A surface that mixes acidic side chains with exposed hydrophobic ones poses two problems at once: charges need compensation for the water they lose, and nonpolar groups need a partner of matching shape. The largely helical site on UPF0435 protein SERP1418, from Staphylococcus epidermidis, is such a surface, and the binder here is an antibody Fv. Every structure below is computed, and every verdict on binding is a prediction from the modeled interface, not a measurement.

Target sequence: MSLSNEEMISNIRQKLNIVNQALFNPEKFKSTPHQDISEIYEFVMSKDSFSPSEVTAIADHLGQLRQDMED

Starting binder: VH: QVQLVQSGAEVKKPGSSVKVSCKASGYTFTKGSMNWVRQAPGQGLEYLGIILPSLDADNYNEKFKGRVTITADKSTSTAYMELSSLRSEDTAVYYCARRARNRRTGSYGIDVWGQGTMVTVSS VL: DVVMTQSPLSLPVTLGQPASISCRSSQSLRDGSGNSLLYWFQQRPGQSPRRLIYQASNRDSGVPDRFSGSGSGTDFTLKISRVEAEDVGVYYCMQSYRLLVTFGQGTKLEIK

The two are predicted to dock like this:
């Protein structure tokens, strides 16, 4: 059983220790295409640790995924 | 229109390295991933690896780990693939191929391919 | 790794007749939304690959309606209802379920 979008986002947040949870609310990704989330999820889970600049880049990427959704 | 334009053909000696470029245009370079695929003469498609330019995040087919390096230059919208310790079996056409989001439904797999770069390794 | 297996590898077909190509994956390609992340490409002689079908059954823009894709999970089929001369080339299935994609071996379609 593959993870839901919300589960993947939650796991990304936890691994990256993201403090501002309002910016990365898993519910906001419910309608985002699953493949877009799974791409970044696999990358994040494949690395052991992240620098602050890497965390910022991942956060920006997730923000772009929300903005690219169909309206 | 989305375009991927690759550097020209190369002839290399065994043991050397080759670096192929792939210049992207017609879309926001950081909103997709760049993939590298090769095809030996008369043979099938073989995947090398991926870079997500927004994250400088690279990942590789285990077969090529240690010999292939994929990078991206966001300022020029150009991806690079470098293959080291070349052997005759590395003779192939090397393609860059992007995966970008469809504005209506999100991402589809690989959709646009470069024209290919022939790399010939001969002694 | 996800192994993609195509059959047949060589497919001689008479003009105007149907053609069918099978692709099987070693694991399910169905994502959490129910989409099967399986893609079909055509490579004409001397050209870069061209995508025909995305997510198992959706034709790309500009692809003739004689091409259709079907299947889900692990078993997929590409069909050409009436083969034309320009259909000569090699056909590949590809999974994009994993970050690192894999291709089938290719099916060479030839006119007999």
């Amino acid at each position: 059983m593959s993870l839901s979008n919300e589960e993947m986002i939650s796991n990304i947040r936890q691994k990256l220790n993201i403090v501002n949870q309002a910016l990365f609310n898993p519910e906001k990704f419910k309608s985002t295409p699953h493949q877009d989330i799974s791409e970044i999820y696999e990358f994040v889970m494949s690395k052991d640790s992240f620098s602050p600049s890497e965390v910022t880049a991942i956060a920006d990427h997730l923000g772009q995924l929300r903005q690219d959704m169909e309206d | 229109q989305v375009q991927l334009v690759q550097s020209g053909a190369e002839v290399k000696k065994p043991g050397s390295s080759v670096k192929v470029s792939c210049k992207a245009s017609g879309y926001t370079f950081t909103k997709g991933s760049m993939n590298w695929v090769r095809q030996a003469p008369g043979q099938g498609l073989e995947y090398l690896g991926i870079i997500l330019p927004s994250l400088d995040a690279d990942n590789y087919n285990e077969k090529f780990k240690g010999r292939v390096t994929i990078t991206a230059d966001k300022s020029t919208s150009t991806a690079y693939m470098e293959l080291s310790s070349l052997r005759s079996e590395d003779t192939a056409v090397y393609y860059c191929a992007r995966r970008a989001r469809n504005r209506r439904t999100g991402s589809y797999g690989i959709d646009v391919w470069g024209q290919g770069t022939m790399v010939t390794v001969s002694s | 790794d996800v192994v993609m297996t195509q059959s047949p590898l060589s497919l001689p077909v008479t003009l105007g007749q149907p053609a069918s190509i099978s692709c099987r994956s070693s694991q399910s390609l169905r994502d959490g939304s129910g989409n099967s992340l399986l893609y079909w490409f055509q490579q004409r002689p001397g050209q870069s690959p061209r995508r025909l079908i995305y997510q198992a059954s959706n034709r790309d823009s500009g692809v003739p309606d004689r091409f259709s894709g079907s299947g889900s999970g692990t078993d997929f089929t590409l069909k050409i209802s009436r083969v034309e001369a320009e259909d000569v080339g090699v056909y590949y299935c590809m999974q994009s379920y994993r970050l690192l994609v894999t291709f089938g071996q290719g099916t060479k379609l030839e006119i007999k």

Numbering runs sequentially along each chain, not by an antibody scheme. Binder residues are labeled heavy or light; all others belong to the target. Each step alters the parent, meaning the best design so far.

The first step puts leucine in place of light Ser96, and the modeled complex suggests that this loosens binding. The serine, in CDR-L3, hydrogen-bonds to target Gln35, whereas leucine can only rest against it. Depriving that amide of a polar partner probably explains the loss, and the serine stays.

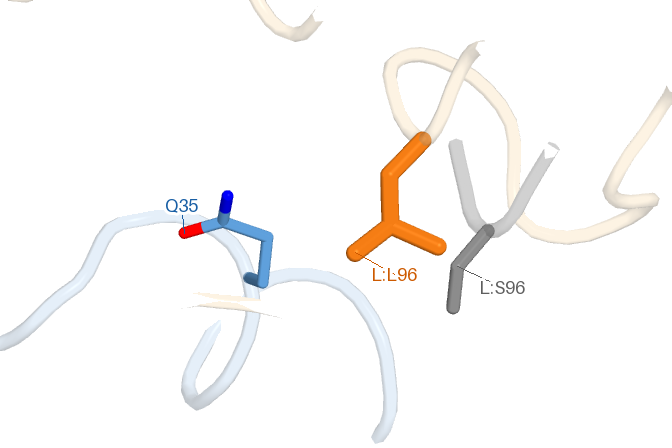
Leucine in place of light Ser96 beside target Gln35, with the old side chain gray, the new one orange and the target blue. These views use one predicted model apiece and draw its polar contacts as dashes; some don't hold up in repeat predictions, and the text doesn't count them.

With phenylalanine in place of heavy Leu55 and histidine in place of light Leu37, predicted binding is about unchanged. In CDR-H2, the phenylalanine keeps the leucine's contacts with target Ala57, Ile58 and His61 but trades Ile40 for Phe43. In CDR-L1, the histidine gains a hydrogen bond to target Gln35 while light Tyr39 loses its own. These exchanges may cancel, and neither substitution is kept.

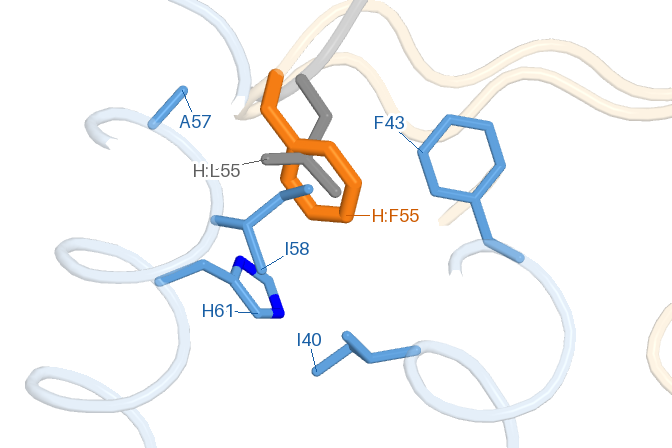
Phenylalanine in place of heavy Leu55, with target Ile40, Phe43, Ala57, Ile58 and His61.

If the parent takes valine in place of heavy Ala57 and histidine in place of heavy Arg104, it is expected to bind less strongly. Valine lies against target Phe43 as alanine does, and neither residue at heavy position 104 holds a steady contact. Elsewhere, heavy Arg99 loses its salt bridge to target Asp36. The blame cannot be divided between the substitutions, and both are dropped.

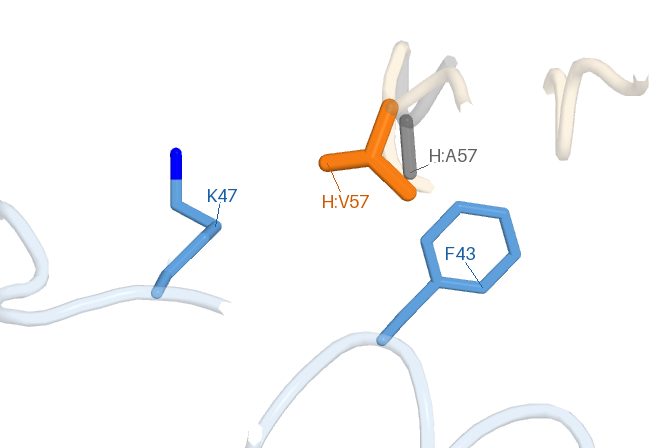
Valine in place of heavy Ala57, with target Phe43 and Lys47.

The model suggests that valine in place of heavy Gly106 leaves binding much as it is. Either residue only grazes target Pro33 from CDR-H3, yet the pose shifts. Heavy Arg101 gains a hydrogen bond to target Gln64, for example, while heavy Ser54 loses its bond to His61. The rearrangement brings no net advantage, so the parent stands.

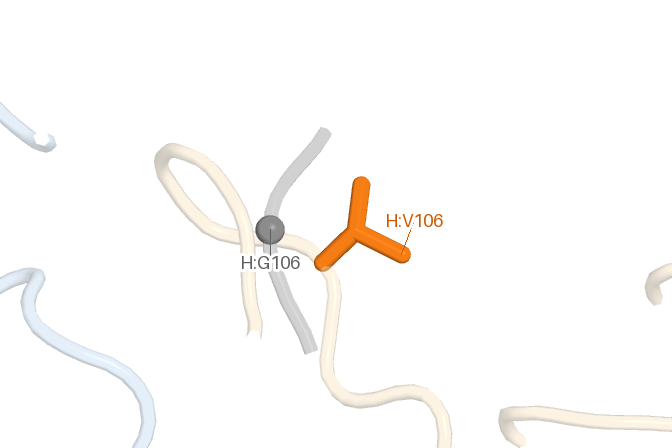
Valine in place of heavy Gly106, with the old binder laid onto the new pose and no target residue close enough to draw.

Following substitution of valine in place of light Arg30, the complex shows essentially unchanged predicted binding. Both side chains sit in CDR-L1 at the edge of the interface, hardly reaching target Ser2, so the arginine seems to have little to lose. The starting design remains the parent.

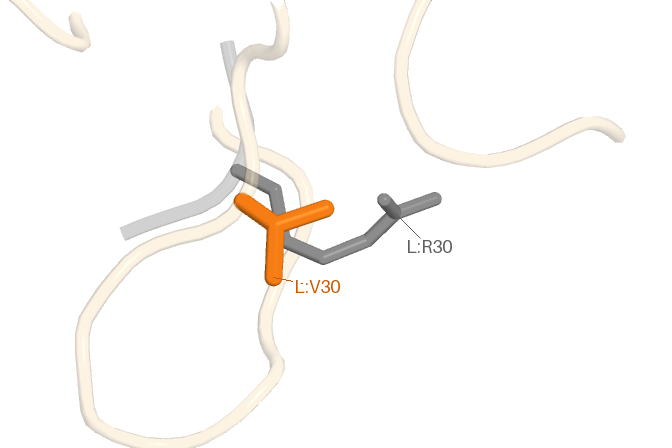
Valine in place of light Arg30, with no target residue near enough to show.

Given arginine in place of heavy Gly32 together with valine in place of light Arg30, the binder is predicted to bind far more strongly. The valine's backbone now hydrogen-bonds to target Ser2, heavy Ile50 and heavy Leu52 settle against Phe43, and heavy Arg103 meets Pro33. Since the valine alone changes little, the arginine appears to matter, by itself or in combination. Like the glycine, it makes no steady target contact in this model, so it may act indirectly by reshaping CDR-H1. This variant becomes the parent.

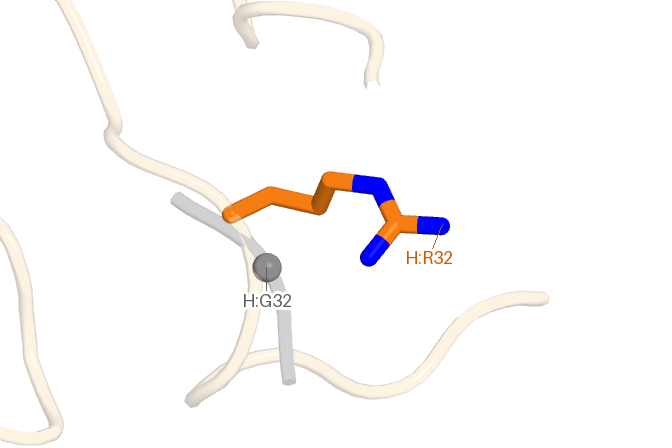
Arginine in place of heavy Gly32, with no target residue within drawing range.

Modeling suggests that tryptophan in place of heavy Arg103 greatly loosens binding. In the parent, this CDR-H3 arginine forms a salt bridge with target Asp36, hydrogen-bonds to the backbone of Leu65, and lies against Pro33 and Asp68. A bulky neutral ring is unlikely to replace all that, but the variant yields no reliable pose, so its contacts are unknown. The arginine stays.

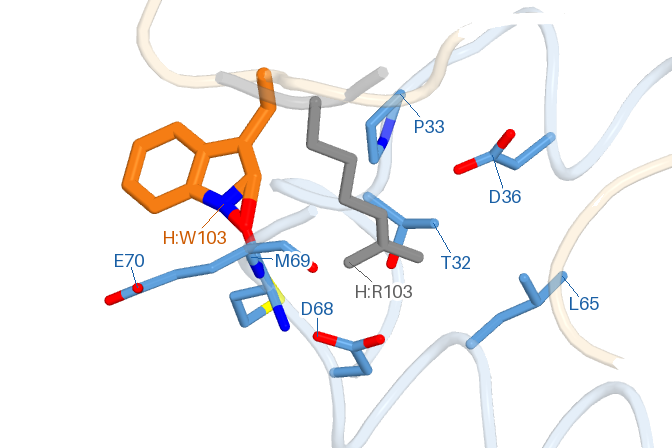
Tryptophan in place of heavy Arg103, with target residues including Pro33, Asp36, Leu65 and Asp68.

With serine in place of light Tyr97, the complex shows impaired predicted binding. The tyrosine only brushes target Ser2 and Glu42, and serine brushes Glu42 alone. However, the neighboring light Arg98 loses its salt bridge to Glu42, so a large residue here may help position CDR-L3. The substitution is set aside.

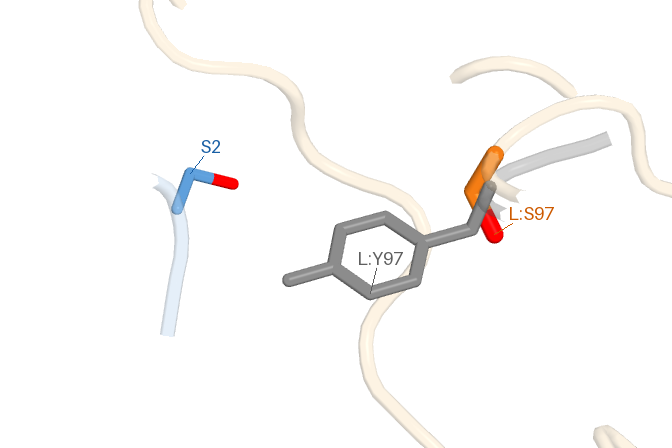
Serine in place of light Tyr97, with target Ser2.

If tyrosine goes in place of heavy Arg103 and leucine in place of light Gly32, binding is expected to be far weaker. Tyrosine touches target Pro33 and Met69 but lacks the arginine's bonds to Asp36 and Leu65. Leucine exchanges the glycine's backbone hydrogen bonds to target Ser2 and His34 for packing along Ser2, Leu3 and Ser4. Either loss of polar bonding could contribute, and neither substitution is carried forward.

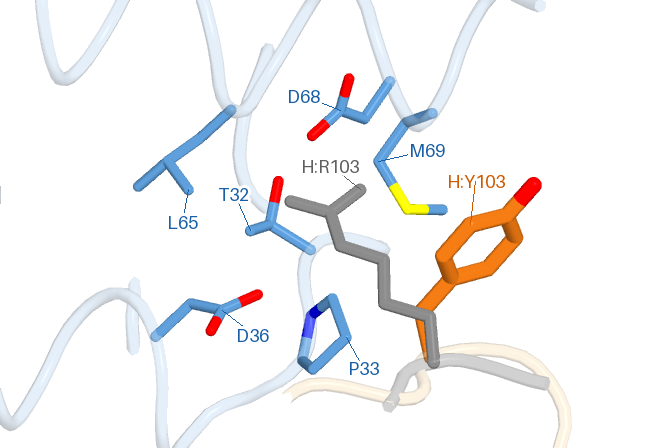
Tyrosine in place of heavy Arg103, with target residues including Pro33, Asp36, Leu65 and Met69.

The modeled complex indicates that methionine in place of heavy Arg103 loosens binding. Methionine fits against target Pro33 and Met69, with a main-chain hydrogen bond to the latter, but cannot form a salt bridge with Asp36. A long, flexible chain is apparently not enough without arginine's charged, hydrogen-bonding tip. The parent is retained.

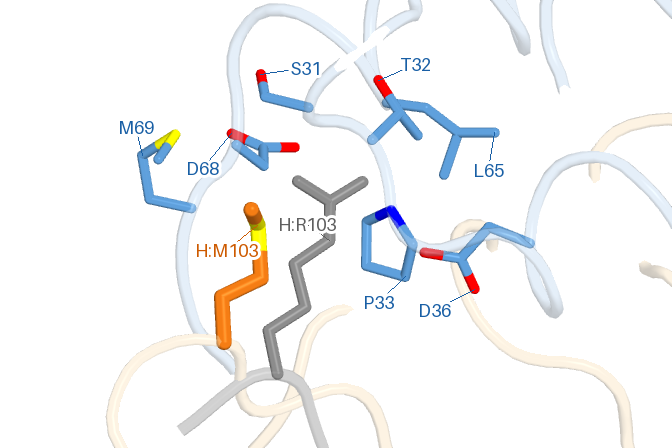
Methionine in place of heavy Arg103, with target residues including Pro33, Asp36, Asp68 and Met69.

With aspartate in place of light Ser33, predicted binding improves slightly. The serine scarcely reaches target His34, whereas aspartate rests against it and hydrogen-bonds to its backbone. The longer reach of the carboxylate probably helps, and even an acidic target can evidently accommodate an acid where local geometry suits it. This variant becomes the parent.

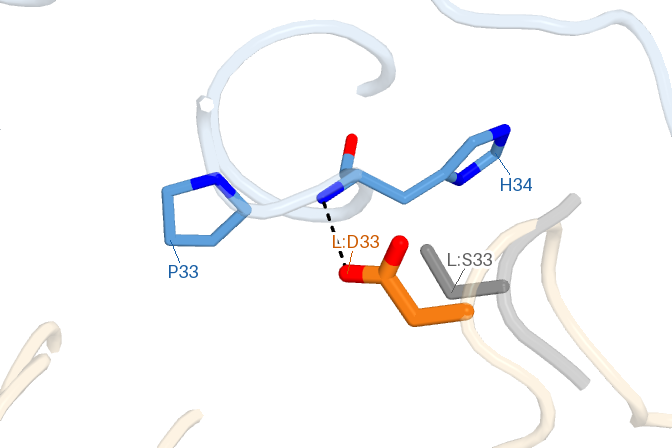
Aspartate in place of light Ser33, with target Pro33 and His34.

Given methionine in place of heavy Ala57 and arginine in place of heavy Tyr108, the binder is expected to bind about as strongly. Methionine extends beyond target Phe43 to Lys47, Phe50 and Ile58. Arginine gives up the tyrosine's hydrogen bond to target Asp36 but bonds to Ser38 and pairs with Glu42, while heavy Arg101 loses its salt bridge to Asp36. The new contacts seem to come at the cost of old ones, and neither substitution is kept.

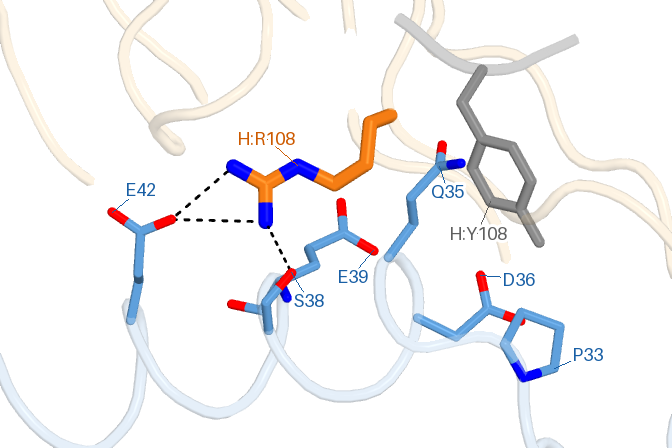
Arginine in place of heavy Tyr108, with target Pro33, Gln35, Asp36, Ser38, Glu39 and Glu42.

The model suggests that leucine in place of light Tyr97 makes little difference to binding. Like tyrosine, it only skims target Met1 and Glu42. Read alongside the serine variant, this implies that bulk matters more here than an aromatic ring or a hydroxyl. The tyrosine remains.

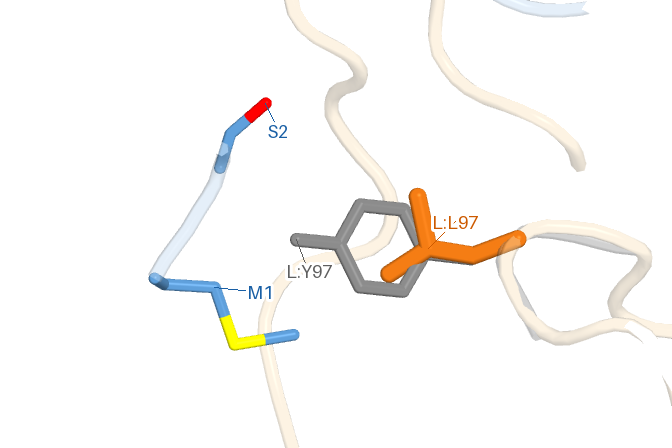
Leucine in place of light Tyr97, with target Met1 and Ser2.

With tyrosine in place of light Leu99, the complex shows severely impaired predicted binding. Tyrosine keeps the backbone hydrogen bond to target Glu42 and the packing on Glu42 and Phe43, and even reaches Glu39, so its own contacts do not explain the drop. However, heavy Ile50 and heavy Leu52 lose Phe43, and heavy Leu55 moves from Ile40 to Phe43. The larger ring may disturb this shared hydrophobic patch, and it is not adopted.

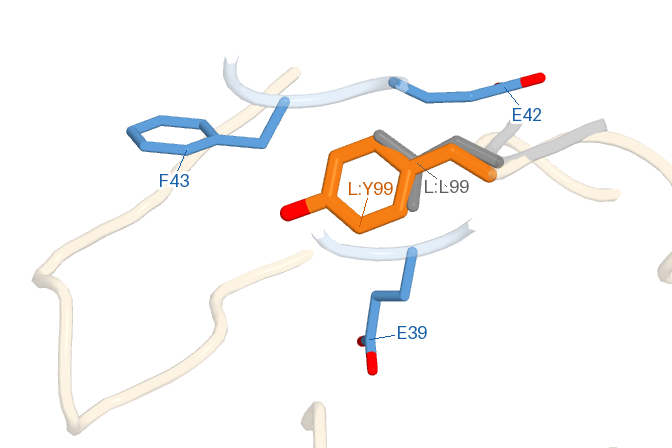
Tyrosine in place of light Leu99, with target Glu39, Glu42 and Phe43.

If the parent takes isoleucine in place of heavy Leu55, it is predicted to bind more strongly. Both isomers contact target Ile40, Ala57, Ile58 and His61, so the partners alone do not account for the gain. Branching nearer the backbone may fit this patch more snugly, and new packing of heavy Arg103 on Leu65 and heavy Arg104 on Glu70 could contribute. The substitution is kept.

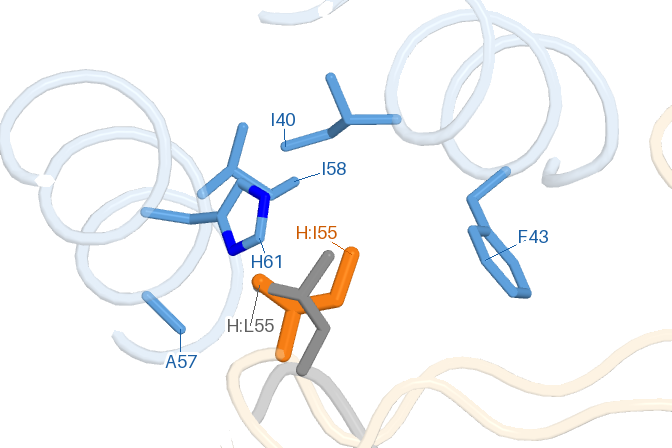
Isoleucine in place of heavy Leu55, with target Ile40, Phe43, Ala57, Ile58 and His61.

That variant is the best of the series, combining heavy Arg32, heavy Ile55, light Val30 and light Asp33. Its interface is modeled with confidence, and it is predicted to bind far better than the starting design.

Final binder: VH: QVQLVQSGAEVKKPGSSVKVSCKASGYTFTKRSMNWVRQAPGQGLEYLGIILPSIDADNYNEKFKGRVTITADKSTSTAYMELSSLRSEDTAVYYCARRARNRRTGSYGIDVWGQGTMVTVSS VL: DVVMTQSPLSLPVTLGQPASISCRSSQSLVDGDGNSLLYWFQQRPGQSPRRLIYQASNRDSGVPDRFSGSGSGTDFTLKISRVEAEDVGVYYCMQSYRLLVTFGQGTKLEIK

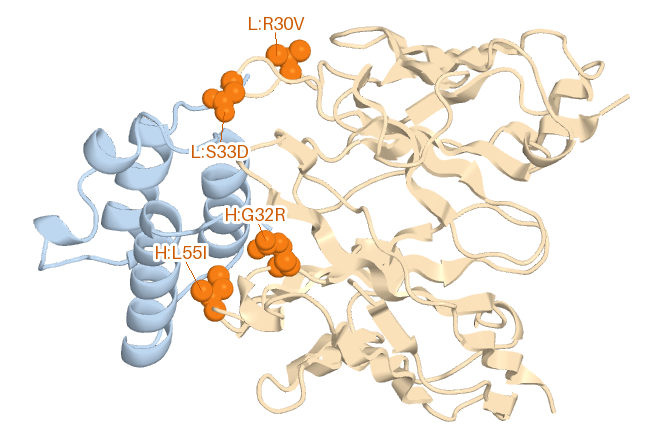
The whole final complex, with the target pale blue, the binder pale orange and side chains that differ from the start as orange spheres.

The predictions favor a binder that meets this target's acids with well-placed positive charges. The clearest case is heavy Arg103, paired with target Asp36, where every variant with a neutral replacement fares worse. In the final model, heavy Arg101 also pairs with Asp36 and Asp68, heavy Lys31 with Asp68, heavy Arg99 with Glu39, heavy Arg104 with Glu70, heavy Arg32 and heavy Arg98 with Asp71, and light Arg98 with Glu42.

Around target Ile40, Phe43 and Ile58, the models favor aliphatic side chains: isoleucine at heavy 50 and 55, leucine at heavy 52 and light 99, and no need for more than alanine at heavy 57. Near target His34 and Gln35 they favor small hydrogen-bonding residues, namely aspartate at light 33 and serine at light 96, while light 97 appears to need bulk. The changes to avoid are removing the charge at heavy 103, trading the hydroxyl at light 96 for a hydrophobic group, shrinking light 97, and placing a large ring at light 99.